Client: Here is the target, an ASCH domain-containing protein: MSELLTNELLALVLSGKKRATASSLLAFEAEGARLPEVGDYSIVTDWAGTPCCIIRTTAVTVLPFCEMTYGICSREGEDETLESWQRGHRRFFTEEGAELGYEFAEDMPIVFEEFEVVYRK

And the starting antibody Fv: VH: EVQLVESGGGLVQPGGSLRLSCAASGFTFDESIMNWVRQAPGKGLEWVSYISLDGDATYYADSVKGRFTISRDNAKNSLYLQMNSLRAEDTAVYYCAREYFDIEDDTVIIMIDYWGQGTLVTVSS VL: DIVMTQSPLSLPVTPGEPASISCRSSQSLVDRNGETLLDWYLQKPGQSPQLLIYLDSNRFSGVPDRFSGSGSGTDFTLKISRVEAEDVGVYYCMQSRGISTFGQGTRLEIK

This is the structural model for those sequences.
Amino acid sequence: MSELLTNELLALVLSGKKRATASSLLAFEAEGARLPEVGDYSIVTDWAGTPCCIIRTTAVTVLPFCEMTYGICSREGEDETLESWQRGHRRFFTEEGAELGYEFAEDMPIVFEEFEVVYRK
Amino acid sequence: EVQLVESGGGLVQPGGSLRLSCAASGFTFDESIMNWVRQAPGKGLEWVSYISLDGDATYYADSVKGRFTISRDNAKNSLYLQMNSLRAEDTAVYYCAREYFDIEDDTVIIMIDYWGQGTLVTVSS
Amino acid sequence: DIVMTQSPLSLPVTPGEPASISCRSSQSLVDRNGETLLDWYLQKPGQSPQLLIYLDSNRFSGVPDRFSGSGSGTDFTLKISRVEAEDVGVYYCMQSRGISTFGQGTRLEIK
């Protein structure tokens, strides 16, 4: 992830436009990581790793990539259309899968995490 | 100085309703998550409800879900709990509590630091 | 929900002696950022709860240094190095890793 993209996503979170994030369940499995749960706190940092805000998870939904709708994905605040979201996330998950050892599939499970900002620096 | 003052408790029959209020002062109210916590006589603490900064997200313990409604009015520095369909098991002292968040020198602070004095709700025939 | 289990439930102590209270969680309280979301409260007789320790080991403002917290992801301890008469009350652990839940409480009494 580039410095420019990191700072753009942070700005979306700080403004309240970005209220969700989509992750691959396969990535959690590949890394042995615990899934997010409602009530989780997360620290959001800038590119340098400096804490900038605290978020709290408000909902977690697992659904297949191909079942995503714009009503859901629009909560990420990153895309104006479902097609834009799909194109960007196909690319992202394909690249991540090559790195972590999973393959993108249209039916792969997506962990859709919604959150709110509870503190801004 | 941070102050939280609950009011609106009293005696009510089963199936009745009460509205609790919590008046906040000494801090920026709309920058704090707010909680209700209750304590039945002689018993431990039970979390009841949570409300987000702007009031858009609310959460409830299973024991009160569908019967209680948390709300806030940030212009009046006030937190509310509307309690409907009250049961004997809802008898308790109800506290409002502030959840404070900060980042100081790259150190994260998360704590429920200040509690009101509580208001007693008694549900009895 | 994350279940919090305290022991002992009743703790009689001679003034000046140390005291130790255990709290165990049904799952890890370490968040994705490495913070341990476990707090300790004291409720003195007739009073509302007051915060003692936040994030496992941090003493809240004004809390005497005879109070200390420590723990691992699921096992936590509050220690009082020398119990004083003002320390009487019920001690609660609370987690905020998920939807907040409390332990049952530990009643500290002077023998």
């Amino acid at each position: 992830m580039s410095e420019l993209l990191t700072n753009e996503l942070l700005a979306l979170v700080l403004s309240g436009k970005k209220r969700a994030t989509a992750s691959s369940l396969l990535a959690f499995e590949a890394e042995g990581a615990r899934l997010p749960e409602v009530g989780d706190y997360s620290i959001v940092t800038d590119w340098a790793g400096t804490p900038c805000c605290i978020i709290r998870t408000t909902a977690v939904t697992v659904l297949p990539f191909c079942e995503m709708t714009y009503g859901i994905c629009s909560r990420e605040g990153e895309d104006e259309t479902l097609e834009s979201w799909q194109r960007g996330h196909r690319r992202f998950f394909t690249e991540e899968g090559a790195e972590l050892g999973y393959e993108f599939a249209e039916d792969m499970p997506i962990v859709f995490e919604e959150f709110e900002v509870v503190y801004r620096k | 100085e941070v102050q939280l003052v609950e009011s609106g408790g009293g005696l009510v029959q089963p199936g009745g309703s009460l509205r609790l209020s919590c008046a906040a002062s000494g801090f920026t109210f709309d920058e704090s998550i707010m909680n209700w916590v209750r304590q039945a006589p002689g018993k431990g603490l039970e979390w009841v409800s949570y409300i987000s900064l702007d009031g858009d997200a609310t959460y409830y313990a299973d024991s009160v879900k569908g019967r209680f409604t948390i709300s806030r009015d940030n212009a009046k520095n006030s937190l509310y709990l509307q309690m409907n369909s009250l049961r004997a098991e809802d008898t308790a002292v109800y506290y409002c509590a502030r959840e404070y968040f900060d980042i100081e020198d790259d150190t994260v602070i998360i704590m429920i630091d200040y509690w009101g004095q509580g208001t007693l709700v008694t549900v009895s025939s | 929900d994350i279940v919090m289990t305290q022991s002992p439930l009743s703790l009689p102590v001679t003034p000046g002696e140390p005291a130790s209270i255990s709290c165990r969680s049904s799952q890890s309280l370490v968040d994705r950022n490495g913070e341990t979301l476990l707090d300790w409260y004291l409720q003195k007789p007739g009073q509302s709860p007051q915060l003692l320790i936040y994030l496992d080991s941090n003493r809240f403002s004004g809390v005497p240094d005879r109070f200390s917290g420590s723990g691992s992801g699921t096992d936590f301890t509050l220690k009082i190095s020398r119990v004083e008469a003002e320390d009487v009350g019920v001690y609660y652990c609370m987690q905020s890793r998920g939807i907040s839940t409390f332990g049952q409480g530990t009643r500290l009494e002077i023998k």

How does it sit?

Consultant: Every structure and binding effect here is computed, with nothing measured. Numbering is sequential along each chain; binder residues carry VH or VL, and unprefixed residues are the target's. CDR-H3 covers a largely hydrophobic patch formed by Tyr41, Ile43, Ile54, Val118 and Tyr119. CDR-H2 lies by Arg56 and Glu116, while VL meets a charged edge around Arg34 and Asp40.

Client: The first candidate has VH F101M, D106E and I110P. VH Phe101 rests on Tyr41, Ile54, Val118 and Tyr119, VH Asp106 pairs with Lys121, and VH Ile110 touches Tyr41. How would you describe the impact on binding?

Consultant: Negligible, by prediction, so the starting design stays. The methionine keeps those contacts except Ile54. The Lys121 salt bridge goes, perhaps offset by one between VH Asp54 and Arg120.

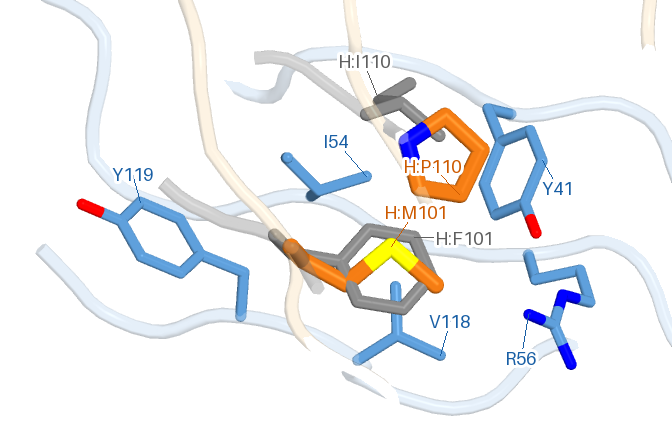
VH F101M and I110P near Tyr41, Val118 and Tyr119, with old side chains gray, new ones orange and target residues blue. The close-ups each come from a single predicted structure, whose polar contacts are dashed; the description keeps to bonds found in a majority of the models.

Client: Is complex formation favoured by VH A57S, F101R and D106N? VH Ala57 only grazes Glu116; the other two touch the patch and Lys121.

Consultant: Disfavoured, the prediction says. No reliable pose emerges, so contacts cannot explain it, though a charge may suit the hydrophobic patch poorly.

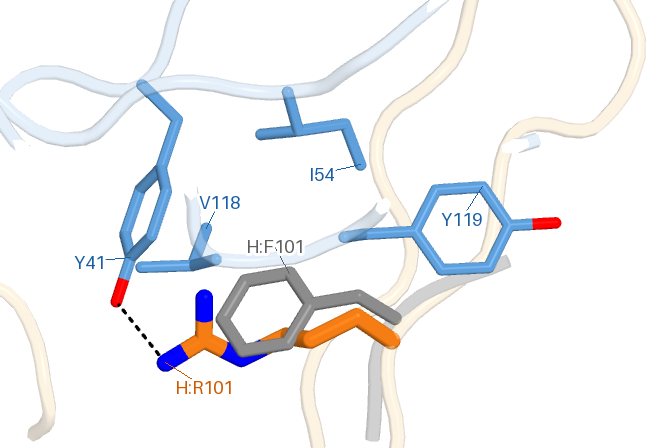
VH F101R with Tyr41, Ile54, Val118 and Tyr119.

Client: VH Tyr59 touches Val38 and hydrogen-bonds to the Thr58 backbone. Will VH Y59F, with I110Y beside Tyr41, let the binder engage more strongly?

Consultant: No, about as strongly, as modelled, and neither is kept. VH Phe59 still leans on Thr58, suggesting the hydroxyl is dispensable, while VH Tyr110 hardly meets Tyr41.

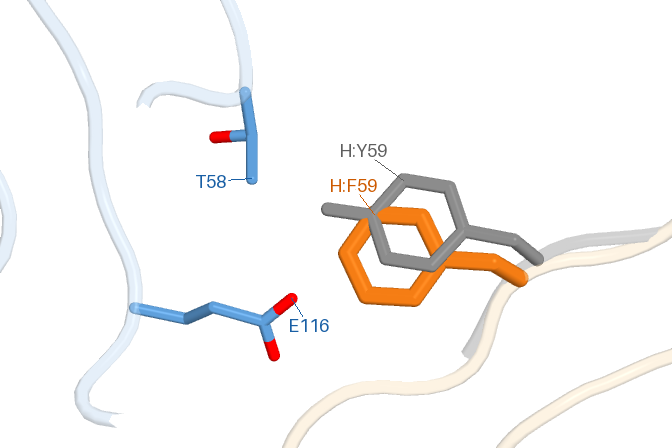
VH Y59F near Thr58 and Glu116, with the old binder laid onto the new pose.

Client: VH Val108 touches Ile43, and VL Arg97 pairs with Asp40 but lies near the like-charged Arg34. What impact do VH V108I and VL R97Y have?

Consultant: A large positive one is predicted, making this the best design so far. VH Ile108 spans Tyr41, Ser42, Ile43 and Ile54, while VL Tyr97 skims Glu37 through Asp40. Fuller packing and relief of repulsion could both contribute.

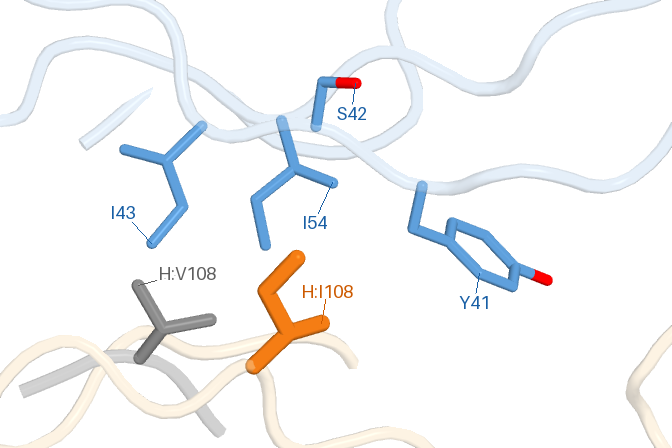
VH V108I with Tyr41, Ser42, Ile43 and Ile54.

Client: On that design, VH Tyr50 hydrogen-bonds to Glu116 and VH Phe101 still covers the patch. Do VH Y50T and F101A favour or disfavour the complex?

Consultant: They are predicted to disfavour it heavily. VH Thr50 only brushes Arg56, and VH Ala101 retains just Tyr119, probably leaving a hollow over the patch.

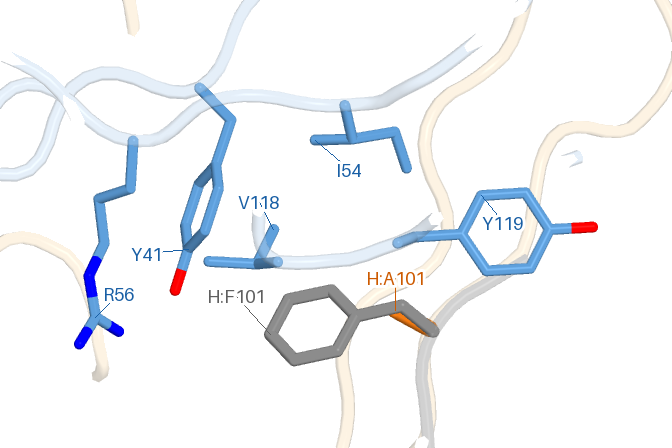
VH F101A with Tyr41, Ile54, Val118 and Tyr119.

Client: Will VH S52G and D106Y strengthen engagement? VH Ser52 grazes Glu116, and VH Asp106 now only skims Ile43 and Pro51.

Consultant: Yes, stronger binding is expected, and both carry forward. VH Gly52 remains marginal, while VH Tyr106 lies against Pro51 and hydrogen-bonds to the Gly49 backbone. Aromatic rings pair well with proline, but neither mutation's share is isolated.

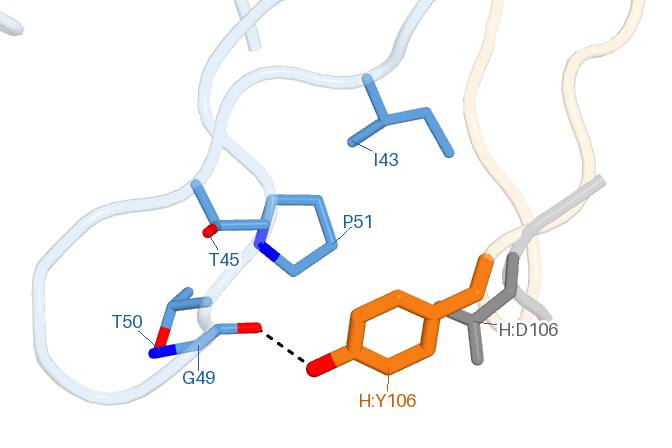
VH D106Y near Ile43, Gly49 and Pro51.

Client: How would you describe VH A57P with VL E35L and S96F? VH Ala57 grazes Glu116, VL Glu35 has no stable contact, and VL Ser96 scarcely reaches Tyr41.

Consultant: Positive, by prediction; this becomes the best design so far. VH Pro57 presses on Glu116, and VL Leu35 and VL Phe96 both settle against Tyr41, plausibly shielding its ring from water.

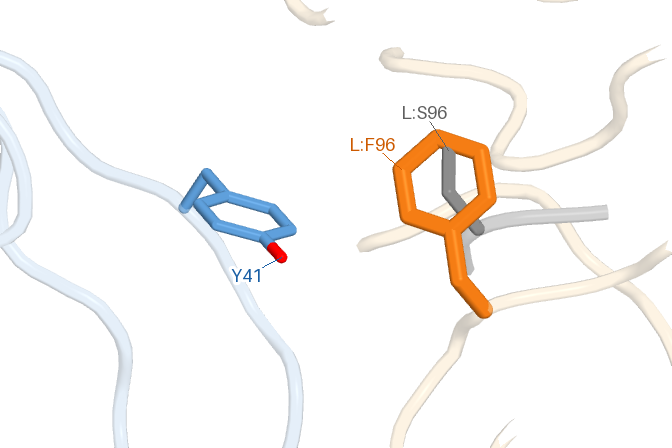
VL S96F beside Tyr41.

Client: VH Asp102 hydrogen-bonds to Tyr119, next to VH Phe101 on the patch. Is the complex favoured by VH F101R and D102W?

Consultant: Strongly disfavoured, as computed. VH Arg101 hydrogen-bonds to Tyr41 but gives up Ile54 and Tyr119, and VH Trp102 touches Tyr119 without the hydrogen bond. Burying a charge is a likely cost.

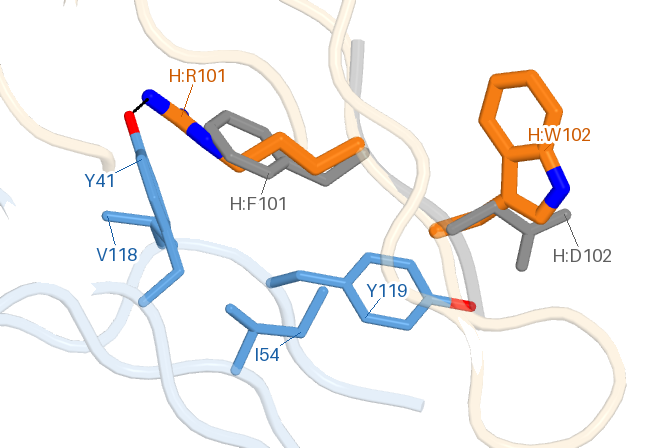
VH F101R and D102W with Tyr41, Ile54, Val118 and Tyr119.

Client: VL Asn33 hydrogen-bonds to Ser42 and the Tyr41 backbone, and VL Tyr97 now to Arg34, Glu37 and Asp40. Will VL N33A and Y97R tighten binding?

Consultant: No, predicted strength is about the same, so neither stays. VL Ala33 loses its bonds, but VL Arg97 forms salt bridges with Glu37 and Asp40, which may compensate.

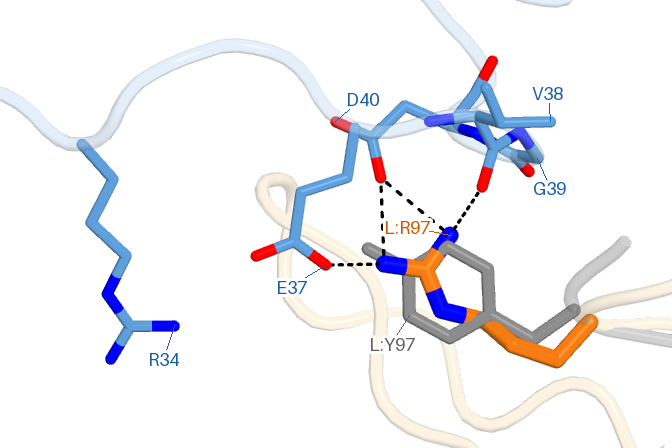
VL Y97R near Arg34, Glu37 and Asp40.

Client: What is the impact of VH F101L and Y106F with VL Y97S? The old rings meet the patch, Gly49 and Pro51, and the charged edge, respectively.

Consultant: Negative, the prediction suggests. VH Leu101 keeps the same partners, but VH Phe106 cannot hydrogen-bond to Gly49, and VL Ser97 loses the edge's hydrogen bonds, probably being too short.

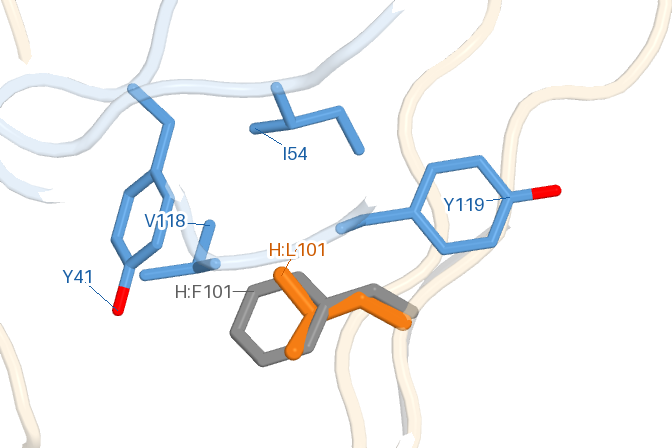
VH F101L with Tyr41, Ile54, Val118 and Tyr119.

Client: VL Phe96 sits against Tyr41, and VL Gly98 brushes Gly39 and Arg56. Do VL F96W and G98A favour complex formation?

Consultant: They disfavour it in the model. VL Trp96 hardly touches Tyr41, and VL Ala98 finds no steady partner. The loop may not accommodate the added bulk.

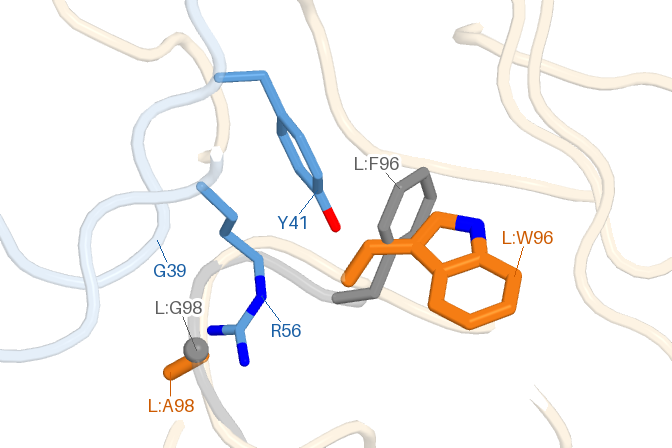
VL F96W and G98A near Gly39, Tyr41 and Arg56.

Client: Will VH Y106F and VL D31Q make engagement stronger? VH Tyr106 bonds to Gly49; VL Asp31 bonds to Arg34 and the Tyr41 backbone, close to the like-charged Asp40.

Consultant: No, about equal by prediction, and neither is retained. VL Gln31 removes the repulsion and bonds to the Gly39 and Tyr41 backbones, but lost links to Gly49, Ser42 and Glu113 may cancel that.

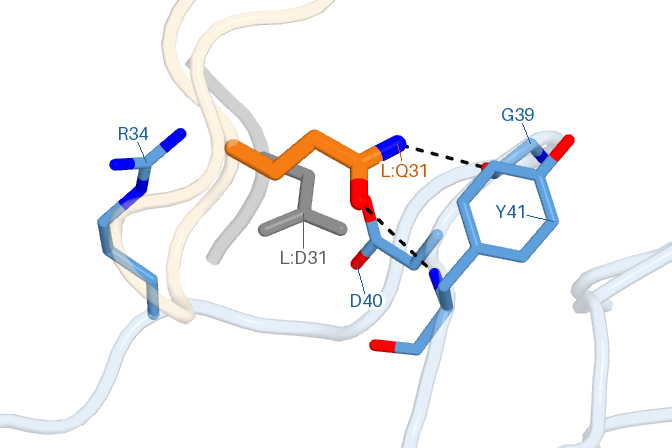
VL D31Q with Arg34, Gly39, Asp40 and Tyr41.

Client: VH Ile108 spans Tyr41 through Ile43 plus Ile54, and VL Phe96 flanks Tyr41. How do VH I108V and VL F96M affect binding?

Consultant: Negatively, as modelled. VH Val108 keeps only Ile43 and Ile54, and VL Met96 merely grazes Tyr41. Both loosen the packing around that tyrosine, the likely cause.

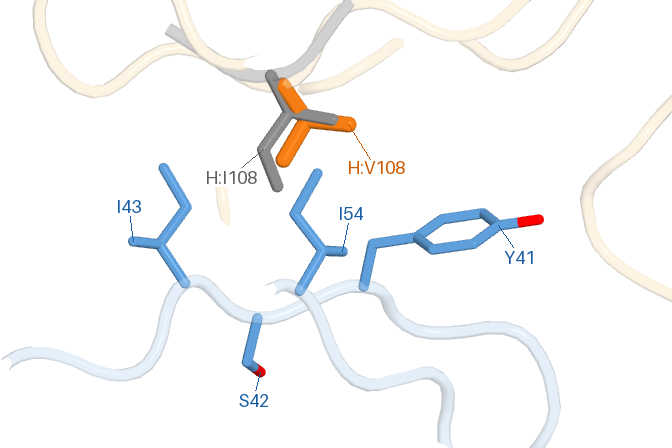
VH I108V with Tyr41, Ser42, Ile43 and Ile54.

Client: Is the complex favoured or disfavoured by VH Y106S and T107S? VH Tyr106 lies on Gly49 and Pro51, and VH Thr107 skims Ile43.

Consultant: Neither, by prediction, so the best design so far stands. Both serines make only glancing contact, suggesting that the tyrosine's contacts matter less than they appear to.

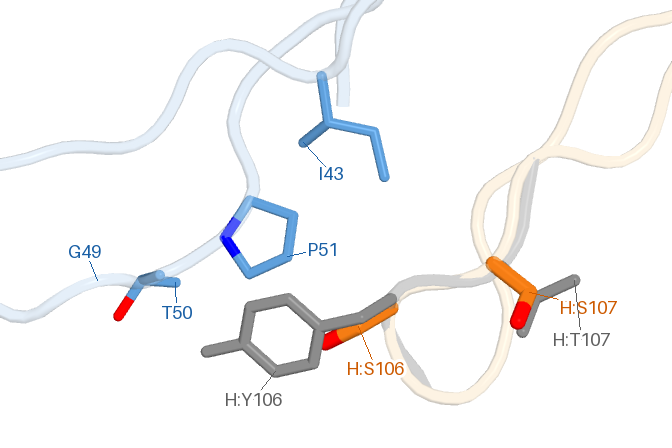
VH Y106S and T107S near Ile43, Gly49 and Pro51.

Client: VH Tyr50 bonds to Glu116, which VH Gly52 just brushes. Will VH Y50D and G52N give a stronger hold?

Consultant: No, a similar one is expected, and they are not kept. VH Asp50 loses contact, but VH Asn52 hydrogen-bonds to Glu116 and the Val117 backbone, apparently taking over.

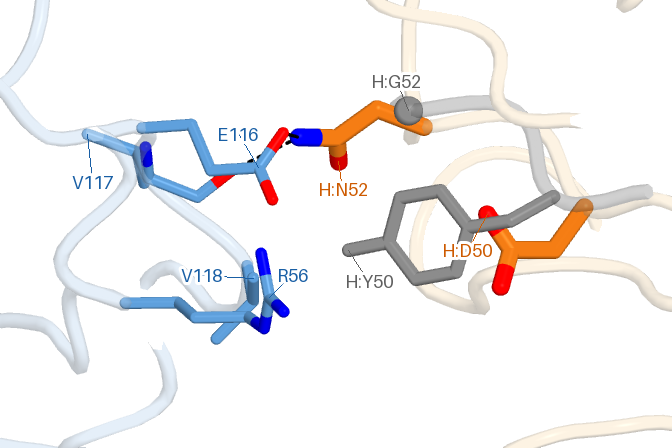
VH Y50D and G52N near Arg56, Glu116 and Val117.

Client: VL Val30 and VL Asp31 bond to Arg34 through their backbones, and the aspartate also bonds to Tyr41. What impact do VL V30Y and D31Y have?

Consultant: A negative one is predicted. VL Tyr30 has no lasting contact, and VL Tyr31 only rests on Asp40. The bulky rings may displace the loop from its hydrogen bonds.

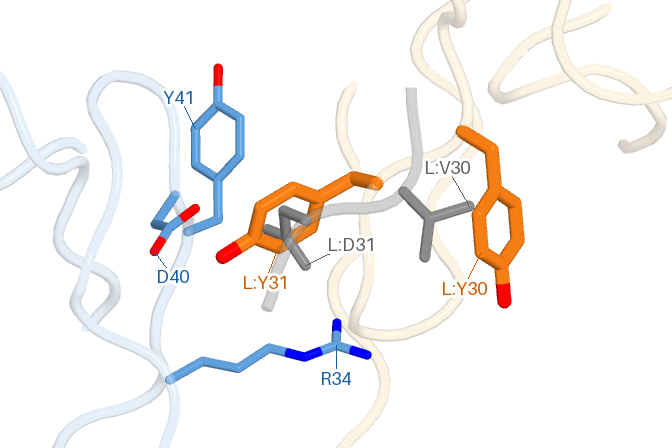
VL V30Y and D31Y with Arg34, Asp40 and Tyr41.

Client: Which design is best overall?

Consultant: The one with VH S52G, A57P, D106Y and V108I plus VL E35L, S96F and R97Y. It has a confidently modelled interface and is predicted to bind far better than the start: VH: EVQLVESGGGLVQPGGSLRLSCAASGFTFDESIMNWVRQAPGKGLEWVSYIGLDGDPTYYADSVKGRFTISRDNAKNSLYLQMNSLRAEDTAVYYCAREYFDIEDYTIIIMIDYWGQGTLVTVSS VL: DIVMTQSPLSLPVTPGEPASISCRSSQSLVDRNGLTLLDWYLQKPGQSPQLLIYLDSNRFSGVPDRFSGSGSGTDFTLKISRVEAEDVGVYYCMQFYGISTFGQGTRLEIK

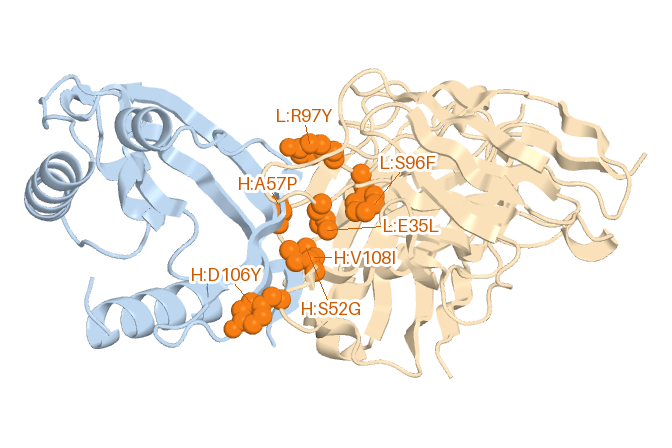
The whole final complex, target pale blue and binder pale orange, with side chains that differ from the start as orange spheres.

Client: What does this target want from a binder?

Consultant: The mutations came in groups, so individual roles are inferred. Chiefly, the predictions favour close hydrophobic packing on and around Tyr41: phenylalanine at VH 101, isoleucine at VH 108, and phenylalanine at VL 96 alongside leucine at VL 35. Methionine appears tolerated at VH 101.

At the charged edge, they favour a long polar side chain at VL 97, tyrosine or arginine, and a CDR-L1 that hydrogen-bonds to the target's backbone. Glu116 can take its partner from VH 50 or VH 52, and VH 106 is permissive.

They argue against arginine or alanine at VH 101, tryptophan or methionine at VL 96, serine at VL 97, and paired tyrosines at VL 30 and 31.